# Minibinder variants against a DUF1292 protein

The target is a DUF1292 domain-containing protein from Coprobacillaceae.

Target sequence: MKDTFVLDVDGEEVTCEVILGFTDDATGKEYIIYTDNSSDEDDQLNIYASQVDPKDADNILPIETEEEYAFVQEVLDSMMSEEE

Starting binder sequence: SASRARDIRSPEYLRMLRRLGAPDDASPRRTVRAIRRAFAEAMERGDERAAERAAEDFVLLLSLMFGVSVTVEAARAFLEALLEFGRARLMLPQ

The predicted pose of the binder on its target:
């Protein structure tokens, strides 16, 4: 069963699906990569990244720094490497 | 802050590479592709033990490569999502 959660976007509930959740062992911070199942103009799934609120596991927060964004992207890119 | 890619040459990593049929000097990206291929092949033939093993290998690789913890359940769900959605592009808000 895939993990789902709901976001309130401008008064509308949007059901999101967790693509990957992971914890950075060095900091203890938990991140999630998720989708609202929408697609861009090239039919690629729109994917987002956030931090899980350490005080409320049902809440997500913006990733705080560009360095953290880059780390999360690096993890995702490595996992999505395409075979030639 | 966050770790960069590391030297992951450990006995555990080498054992994984050998199970995957990868050379001992396979890059982390080549190893990821080998794991994804093993998972896809396992799912195609309905081999649940092989699918679970691929998910376990993914957990190990992420731990060694990035120092991150992922549950086997999450790793398996991610591998399934890659099969279902194919190519994905990270769209980070703000």
């Amino acid at each position: 069963m895939k993990d789902t959660f709901v976001l309130d976007v401008d008064g509308e509930e949007v059901t999101c699906e967790v693509i990957l959740g992971f914890t950075d062992d060095a900091t203890g911070k938990e991140y999630i990569i998720y989708t609202d199942n929408s697609s861009d103009e090239d039919d690629q799934l729109n994917i987002y990244a956030s931090q899980v609120d350490p005080k409320d596991a049902d809440n997500i927060l913006p990733i705080e720094t560009e360095e953290e964004y880059a780390f999360v992207q690096e993890v995702l890119d490595s996992m999505m490497s395409e075979e030639e | 802050s966050a770790s960069r890619a590391r030297d992951i040459r450990s006995p555990e990593y080498l054992r994984m590479l050998r199970r995957l049929g990868a050379p001992d000097d396979a890059s982390p990206r080549r190893t990821v592709r080998a794991i994804r291929r093993a998972f896809a092949e396992a799912m195609e033939r309905g081999d649940e033990r092989a699918a679970e093993r691929a998910a376990e290998d993914f957990v190990l690789l992420l731990s060694l490569m990035f120092g991150v913890s992922v549950t086997v359940e999450a790793a398996r769900a991610f591998l399934e999502a890659l099969l279902e959605f194919g190519r994905a592009r990270l769209m980070l808000p703000q």

All structures and binding effects here are computed predictions, so experiments might show something different.

## The binder's tail and helices

Is M91P predicted to let the binder engage the target more strongly?

Result: No, about as strongly. Met91, in the binder's C-terminal loop, only grazes target Ile47. Proline rests against target Gln44 and Leu45 instead, while binder Arg36 loses a hydrogen bond to the target backbone. The starting design remains the parent sequence, on which the next variant is built.

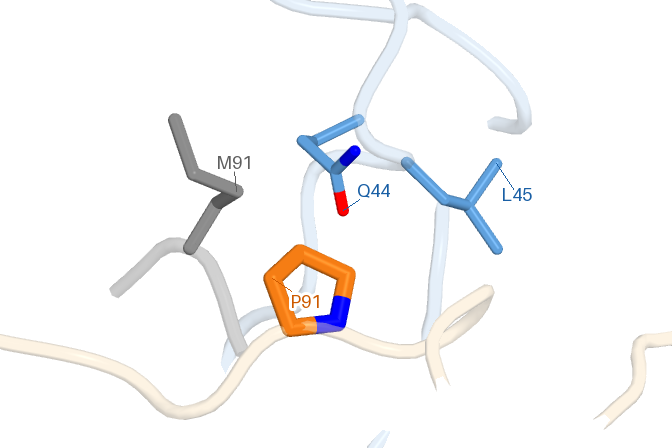
M91P beside target Gln44 and Leu45, with the old binder laid onto the new pose, the old side chain gray, the new one orange and target residues blue. Only one of the repeated predictions is pictured each time, with dashes for its possible hydrogen bonds; the text goes by what most predictions agree on, which may be fewer bonds.

If we swap in the R36V/F85R variant, does the binder's predicted hold on the target change?

Result: Yes, it holds on better. In binder helix 4, Phe85 has no steady partner, whereas Arg85 forms a salt bridge with target Glu17, hydrogen-bonds to Asn37 and lies against Leu45. In helix 2, Val36 gives up arginine's hydrogen bonds to the target backbone at Met80 and Ser81. The new polar contacts plausibly outweigh that loss, though neither mutation is tested alone. This variant becomes the parent sequence.

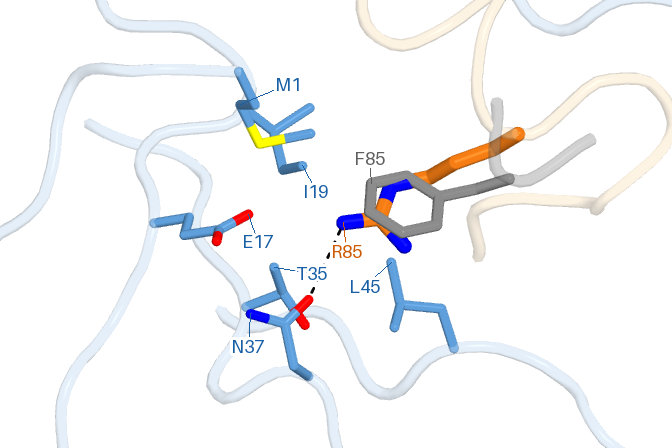
F85R with target Glu17, Asn37 and Leu45.

In which direction is L62F/F78M expected to shift affinity?

Result: Downward; predicted affinity drops sharply. Phe78 in binder helix 4 covers a hydrophobic patch of target Ile19, Leu20, Leu76, Met79 and Met80, of which methionine reaches only Leu20 and Met79. In helix 3, Phe62 keeps leucine's contact with target Met79 and adds Val75 and Ser78, but binder Val32 loses touch with Met79. Poorer coverage of the patch, crowding by the new ring, or both may be responsible.

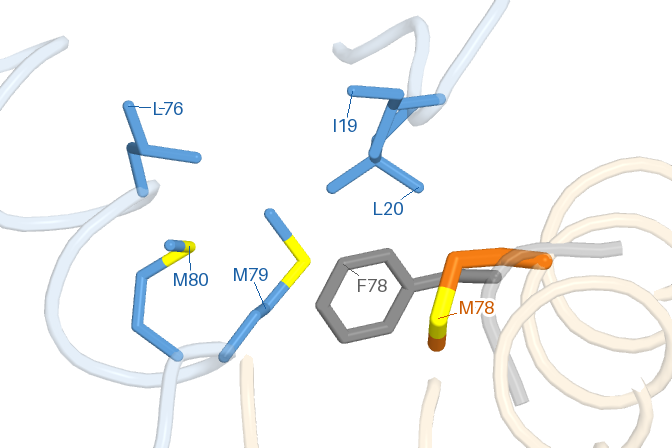
F78M with target Ile19, Leu20, Leu76, Met79 and Met80.

## The N-terminal loop and other contact points

Does R4Y reduce predicted binding?

Result: Yes, it reduces it. Arg4, in the binder's N-terminal loop, forms a salt bridge with target Asp24 and leans on Phe71. Tyrosine trades both for a contact with target Glu74, which in turn loses its hydrogen bond from binder Ser3. The new contact apparently cannot make up the difference.

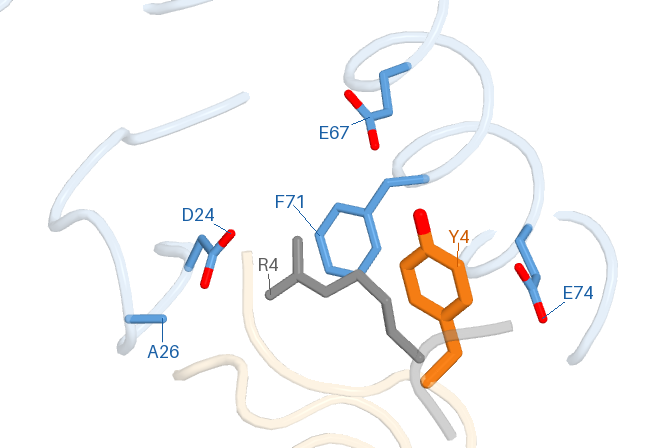
R4Y with target Asp24, Phe71 and Glu74.

Will R4Y/V70N let the modelled binder engage the target more strongly?

Result: No, far less strongly. The variant has no reliable predicted placement, so its contacts cannot be read. In the parent sequence, the binder's loop residue Val70 sits against target Phe22. Since R4Y alone costs less, putting a polar asparagine beside that aromatic ring probably adds to the damage.

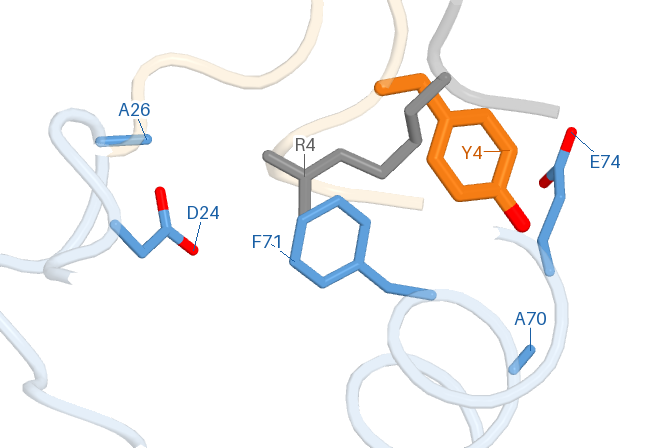
R4Y with target Asp24, Ala70, Phe71 and Glu74.

With V68R/R85F swapped in, is the binder expected to hold on any differently?

Result: Yes, it loses much of its hold, and its position on the target becomes uncertain. Val68, in the loop after binder helix 3, normally nestles against target Phe22 and Phe71, a setting likely to disfavor a charge. R85F also removes the arginine that pairs with target Glu17. Their separate costs are unknown.

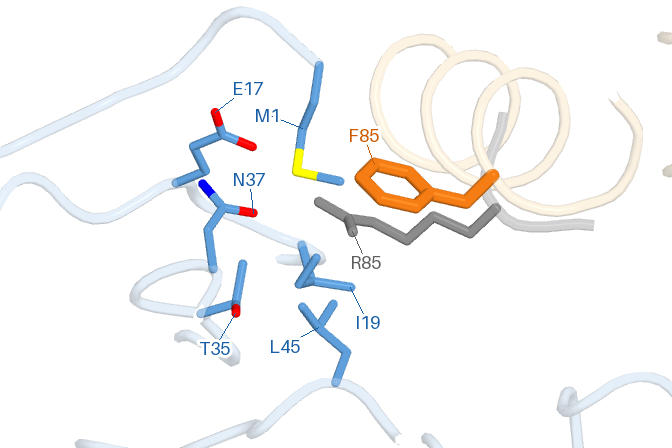
R85F, laid onto the parent's pose, with target Glu17, Asn37 and Leu45.

Which way does V70W/L92V move predicted affinity?

Result: Downward, by a large margin. No dependable complex emerges. In the parent sequence, Leu92 in the binder's tail lies among target Ile47, Tyr48, Ala49, Tyr69, Val72, Gln73 and Leu76. Valine may be too short for that site, or tryptophan too bulky for Val70's place against target Phe22.

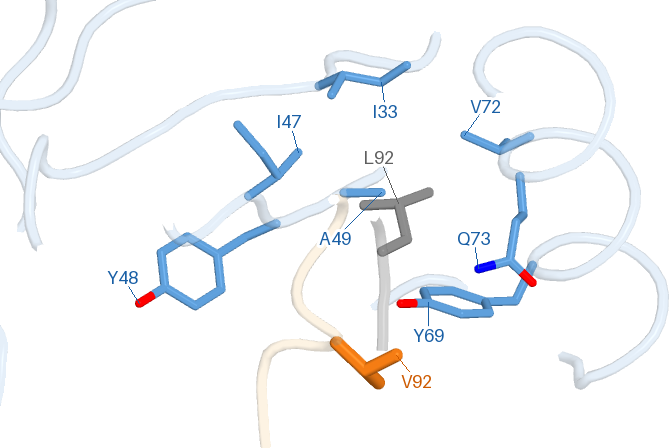
L92V, laid onto the parent's pose, with target Ile47, Tyr48, Tyr69 and Gln73.

Is R4F predicted to reduce binding?

Result: No, binding holds. The salt bridge to target Asp24 goes, but phenylalanine keeps the Phe71 contact, spreads over target Glu67, Ala70 and Glu74, and makes a backbone hydrogen bond to Glu74. This broader packing, which tyrosine does not achieve, may compensate. The parent sequence keeps Arg4.

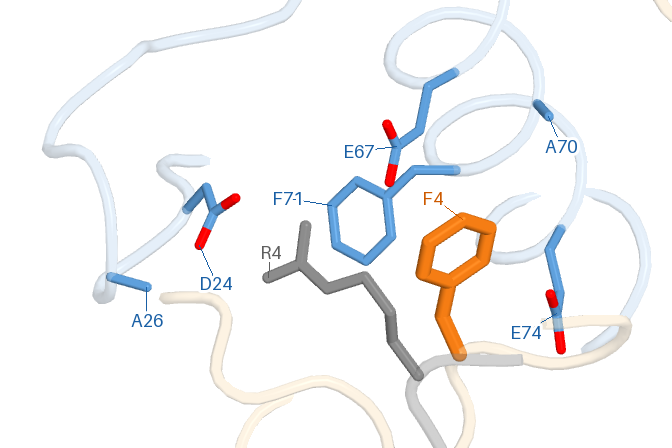
R4F with target Asp24, Glu67, Ala70, Phe71 and Glu74.

Should we expect R4H/V32R to make the binder engage more strongly?

Result: No, the prediction is for weaker engagement. His4 loses target Asp24 and Phe71 and finds no steady replacement. In binder helix 2, Arg32 keeps valine's contact with target Met79 and adds hydrogen bonds to Ser81 and the Ser78 backbone. These gains seem too small to offset the losses, which include hydrogen bonds from binder Ser3 and Gln94.

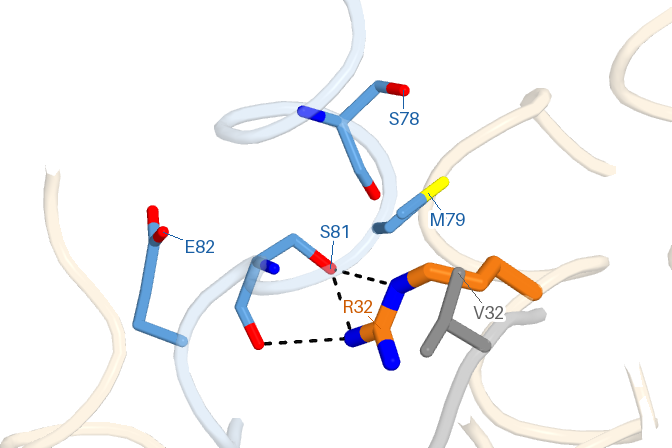
V32R with target Ser78, Met79 and Ser81.

If we swap in R4N, does the modelled binder hold on any differently?

Result: Yes, its hold loosens. The short, neutral asparagine makes no lasting target contact, although binder Arg29 now touches target Ser78. Across the variants at position 4, the residues that fare best, arginine and phenylalanine, both reach target Phe71, which suggests that this packing matters.

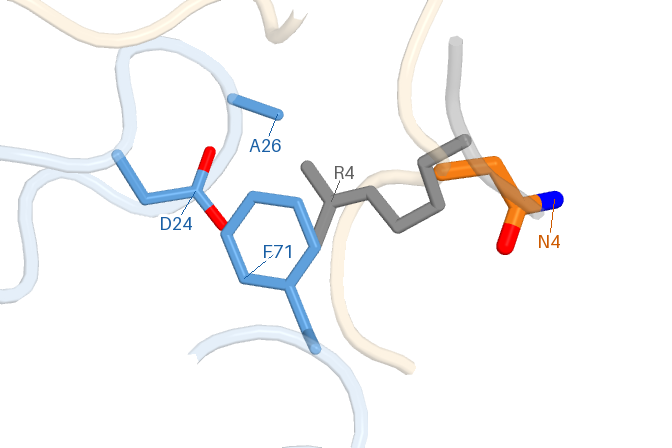
R4N with target Asp24, Ala26 and Phe71.

## In and around the binder's strand

In which direction is V36R/A88M predicted to shift affinity?

Result: Upward; affinity likely rises. Ala88, in the binder's strand, has no steady target contact, while the longer methionine reaches a hydrophobic cluster of target Ile19, Leu45, Ile47 and Met80. The restored Arg36 hydrogen-bonds to the target backbone at Met79 and Ser81. Binder Arg87 also gains a backbone hydrogen bond with target Leu45, and Arg89 a salt bridge with target Asp40, though some neighboring packing is lost. Either mutation could contribute, and both enter the parent sequence.

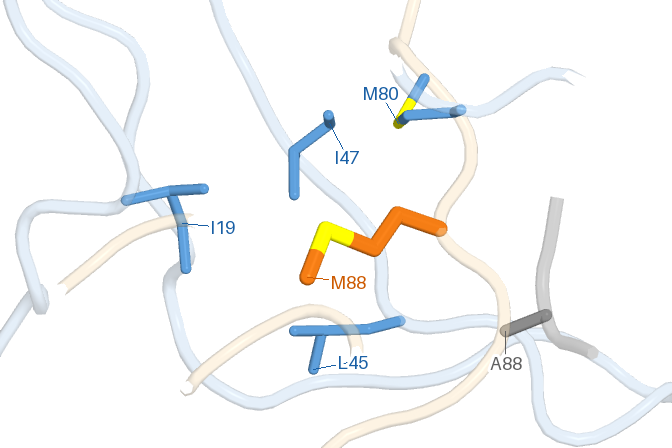
A88M with target Ile19, Leu45, Ile47 and Met80, the old binder laid onto the new pose.

Does S27K/R85Y reduce computed binding?

Result: No, it stays about level. Neither serine nor lysine at binder loop position 27 steadily touches the target here. Tyr85 replaces the salt bridge to target Glu17 with a hydrogen bond, keeps Leu45 and loses Asn37. It also hydrogen-bonds to target Lys2, whose charge may repel arginine. A polar contact with Glu17 may therefore be enough. The parent sequence is unchanged.

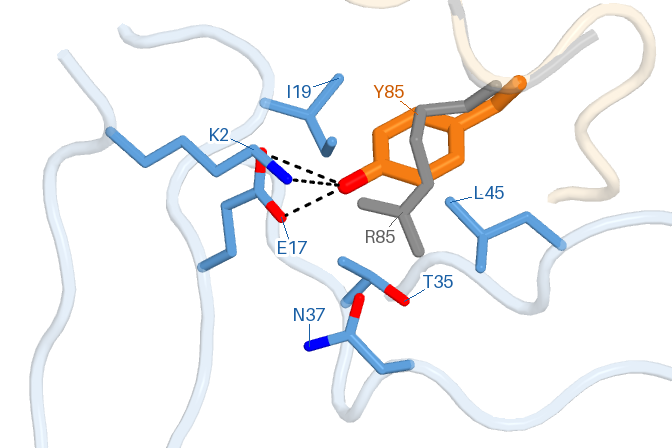
R85Y with target Lys2, Glu17, Asn37 and Leu45.

Is R89K/L90G expected to let the binder engage more strongly?

Result: No, less strongly. Arg89 pairs the binder's strand with the backbone of target Leu45 and Ile47 and forms a salt bridge with Asp40; lysine retains only a contact with Gln44. Binder Leu90 fits against target Ile47, Tyr48, Tyr69, Gln73 and Leu76, whereas glycine merely brushes Asp77. Flexible and lacking a side chain, glycine may loosen the whole strand, but its effect is not isolated.

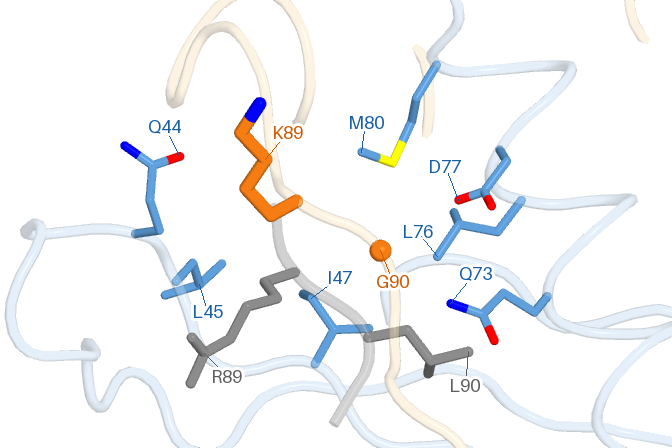
R89K/L90G with target Gln44, Leu45, Ile47, Gln73, Leu76 and Asp77.

Does swapping in R89P/P93I alter the binder's predicted hold?

Result: Yes, it weakens. Pro89 touches target Gln44, Leu45 and Ile47 but loses arginine's backbone pairing and Asp40 salt bridge. Proline has no backbone NH to donate, which probably suits this strand poorly. In the binder's tail, Ile93 exchanges proline's contact with target Tyr69 for Asn46, Tyr48 and a backbone hydrogen bond with Ile47, suggesting that the segment shifts.

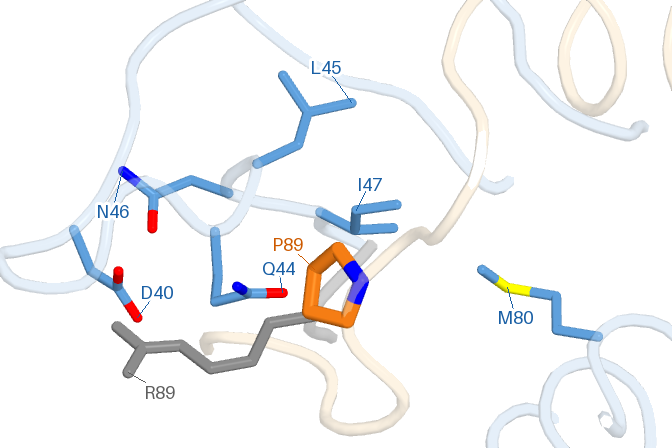
R89P with target Asp40, Gln44, Leu45 and Ile47.

## Helix 3 and the adjoining loop

Which way is F58V expected to shift affinity?

Result: Upward; predicted affinity rises. Both phenylalanine and valine at this position in binder helix 3 touch target Met79, and binder Arg36 loses its hydrogen bond to the backbone of target Ser81. The contacts do not explain the gain. Val58 joins the parent sequence.

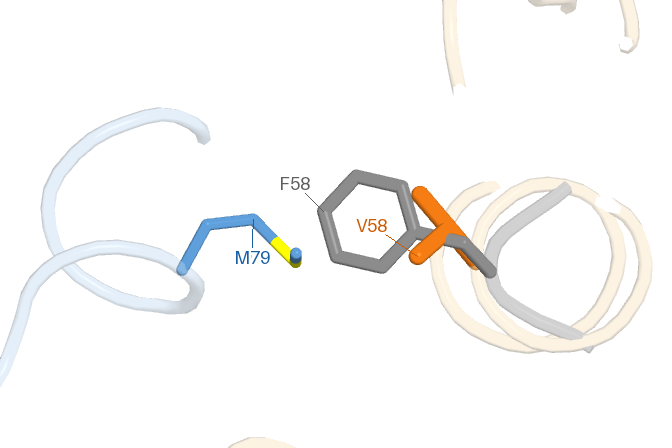
F58V with target Met79.

Does V70K reduce predicted binding?

Result: Yes, it reduces it greatly. Lysine keeps valine's contact with target Phe22 and also reaches Leu20, while binder Ala81 meets target Ile19. Added contact need not be favorable: placing a charged group among these nonpolar residues probably costs it water without supplying a partner.

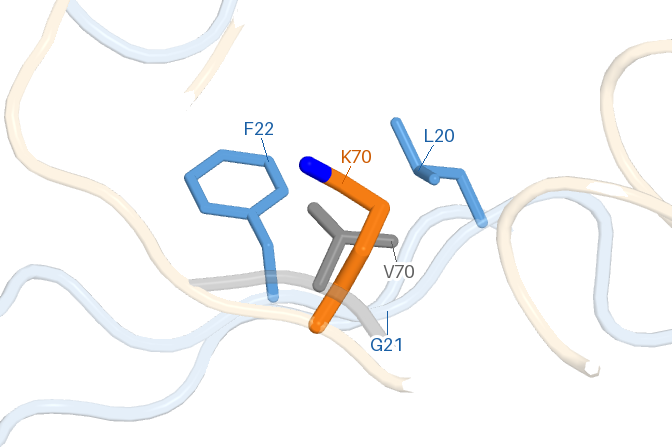
V70K with target Leu20, Gly21 and Phe22.

Will V68I let the modelled binder engage more strongly?

Result: No, about as strongly. Isoleucine stays against target Phe22 and Phe71 and trades Thr23 for Val75, so a slightly larger hydrophobic side chain seems to fit. Binder Arg4 loses its salt bridge to target Asp24 and its backbone hydrogen bond to Glu74. The parent sequence keeps Val68.

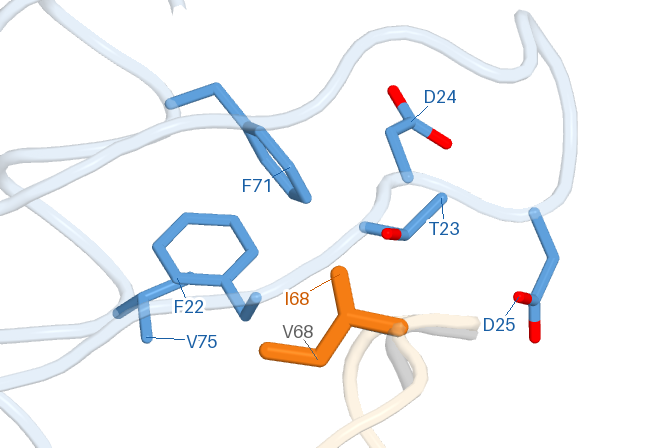
V68I with target Phe22, Thr23, Phe71 and Val75.

If we swap in G67Y, is the predicted hold any different?

Result: Not really; it is much as before. The binder loop keeps its backbone hydrogen bond with target Asp25, and the new ring lies against Asp25 and Ala26. Binder Ser3 and Arg4 lose hydrogen bonds to target Glu74, perhaps canceling any benefit. Gly67 stays.

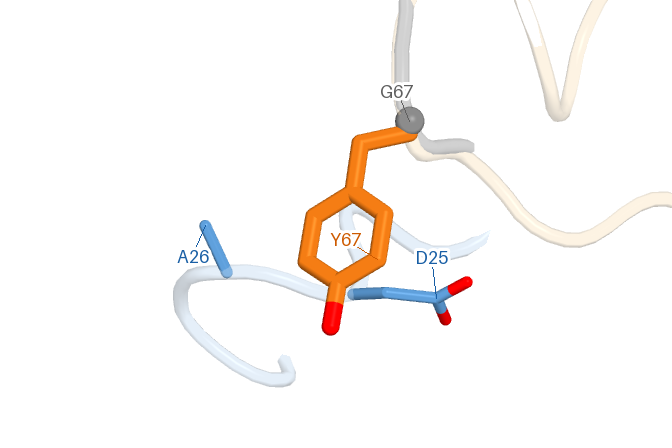
G67Y with target Asp25 and Ala26.

## The interface as a whole

The best design carries F58V/F85R/A88M, with position 36 back at its original arginine. It is predicted to bind far better than the starting sequence, and its interface is modelled with confidence.

Final binder sequence: SASRARDIRSPEYLRMLRRLGAPDDASPRRTVRAIRRAFAEAMERGDERAAERAAEDVVLLLSLMFGVSVTVEAARAFLEALLERGRMRLMLPQ

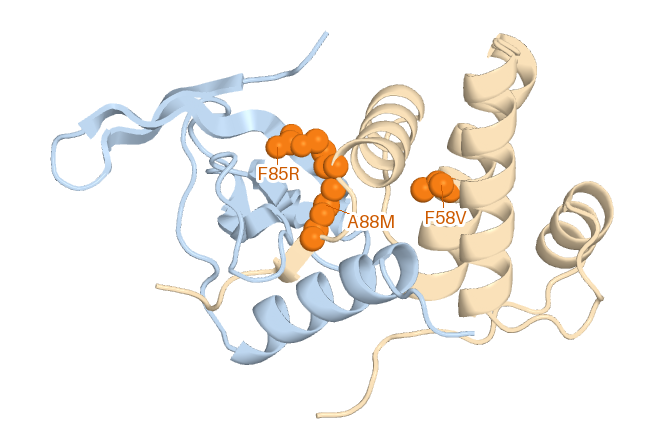
The final complex, with the target pale blue, the binder pale orange and side chains that differ from the start as orange spheres.

The predictions favor well-fitted nonpolar side chains on the target's hydrophobic surfaces. Binder Val68 (or isoleucine) and Val70 cover target Phe22; binder Phe78 spans target Ile19, Leu20 and Met79; and binder Val32, Val58 and Leu62 gather around that same Met79. On the binder's strand, Met88 and Leu90 have the length to reach target Ile47 and its neighbors.

They also favor backbone pairing, from binder Gly67 and Ser69 to target Asp25 and Thr23, and from binder Arg87, Arg89 and Met91 to target Leu45 and Ile47. Binder arginines at 4, 85 and 89 meet target Asp24, Glu17 and Asp40, respectively, although phenylalanine at 4 and tyrosine at 85 appear to serve about as well.

The predictions most directly disfavor lysine at binder position 70 and residues at 4 that let go of target Phe71. With less certainty, because the mutations come in pairs, they also argue against a charge at 68, asparagine or tryptophan at 70, proline or glycine in the strand, a shorter side chain at 92, and enlarging Leu62 while giving up the ring at 78.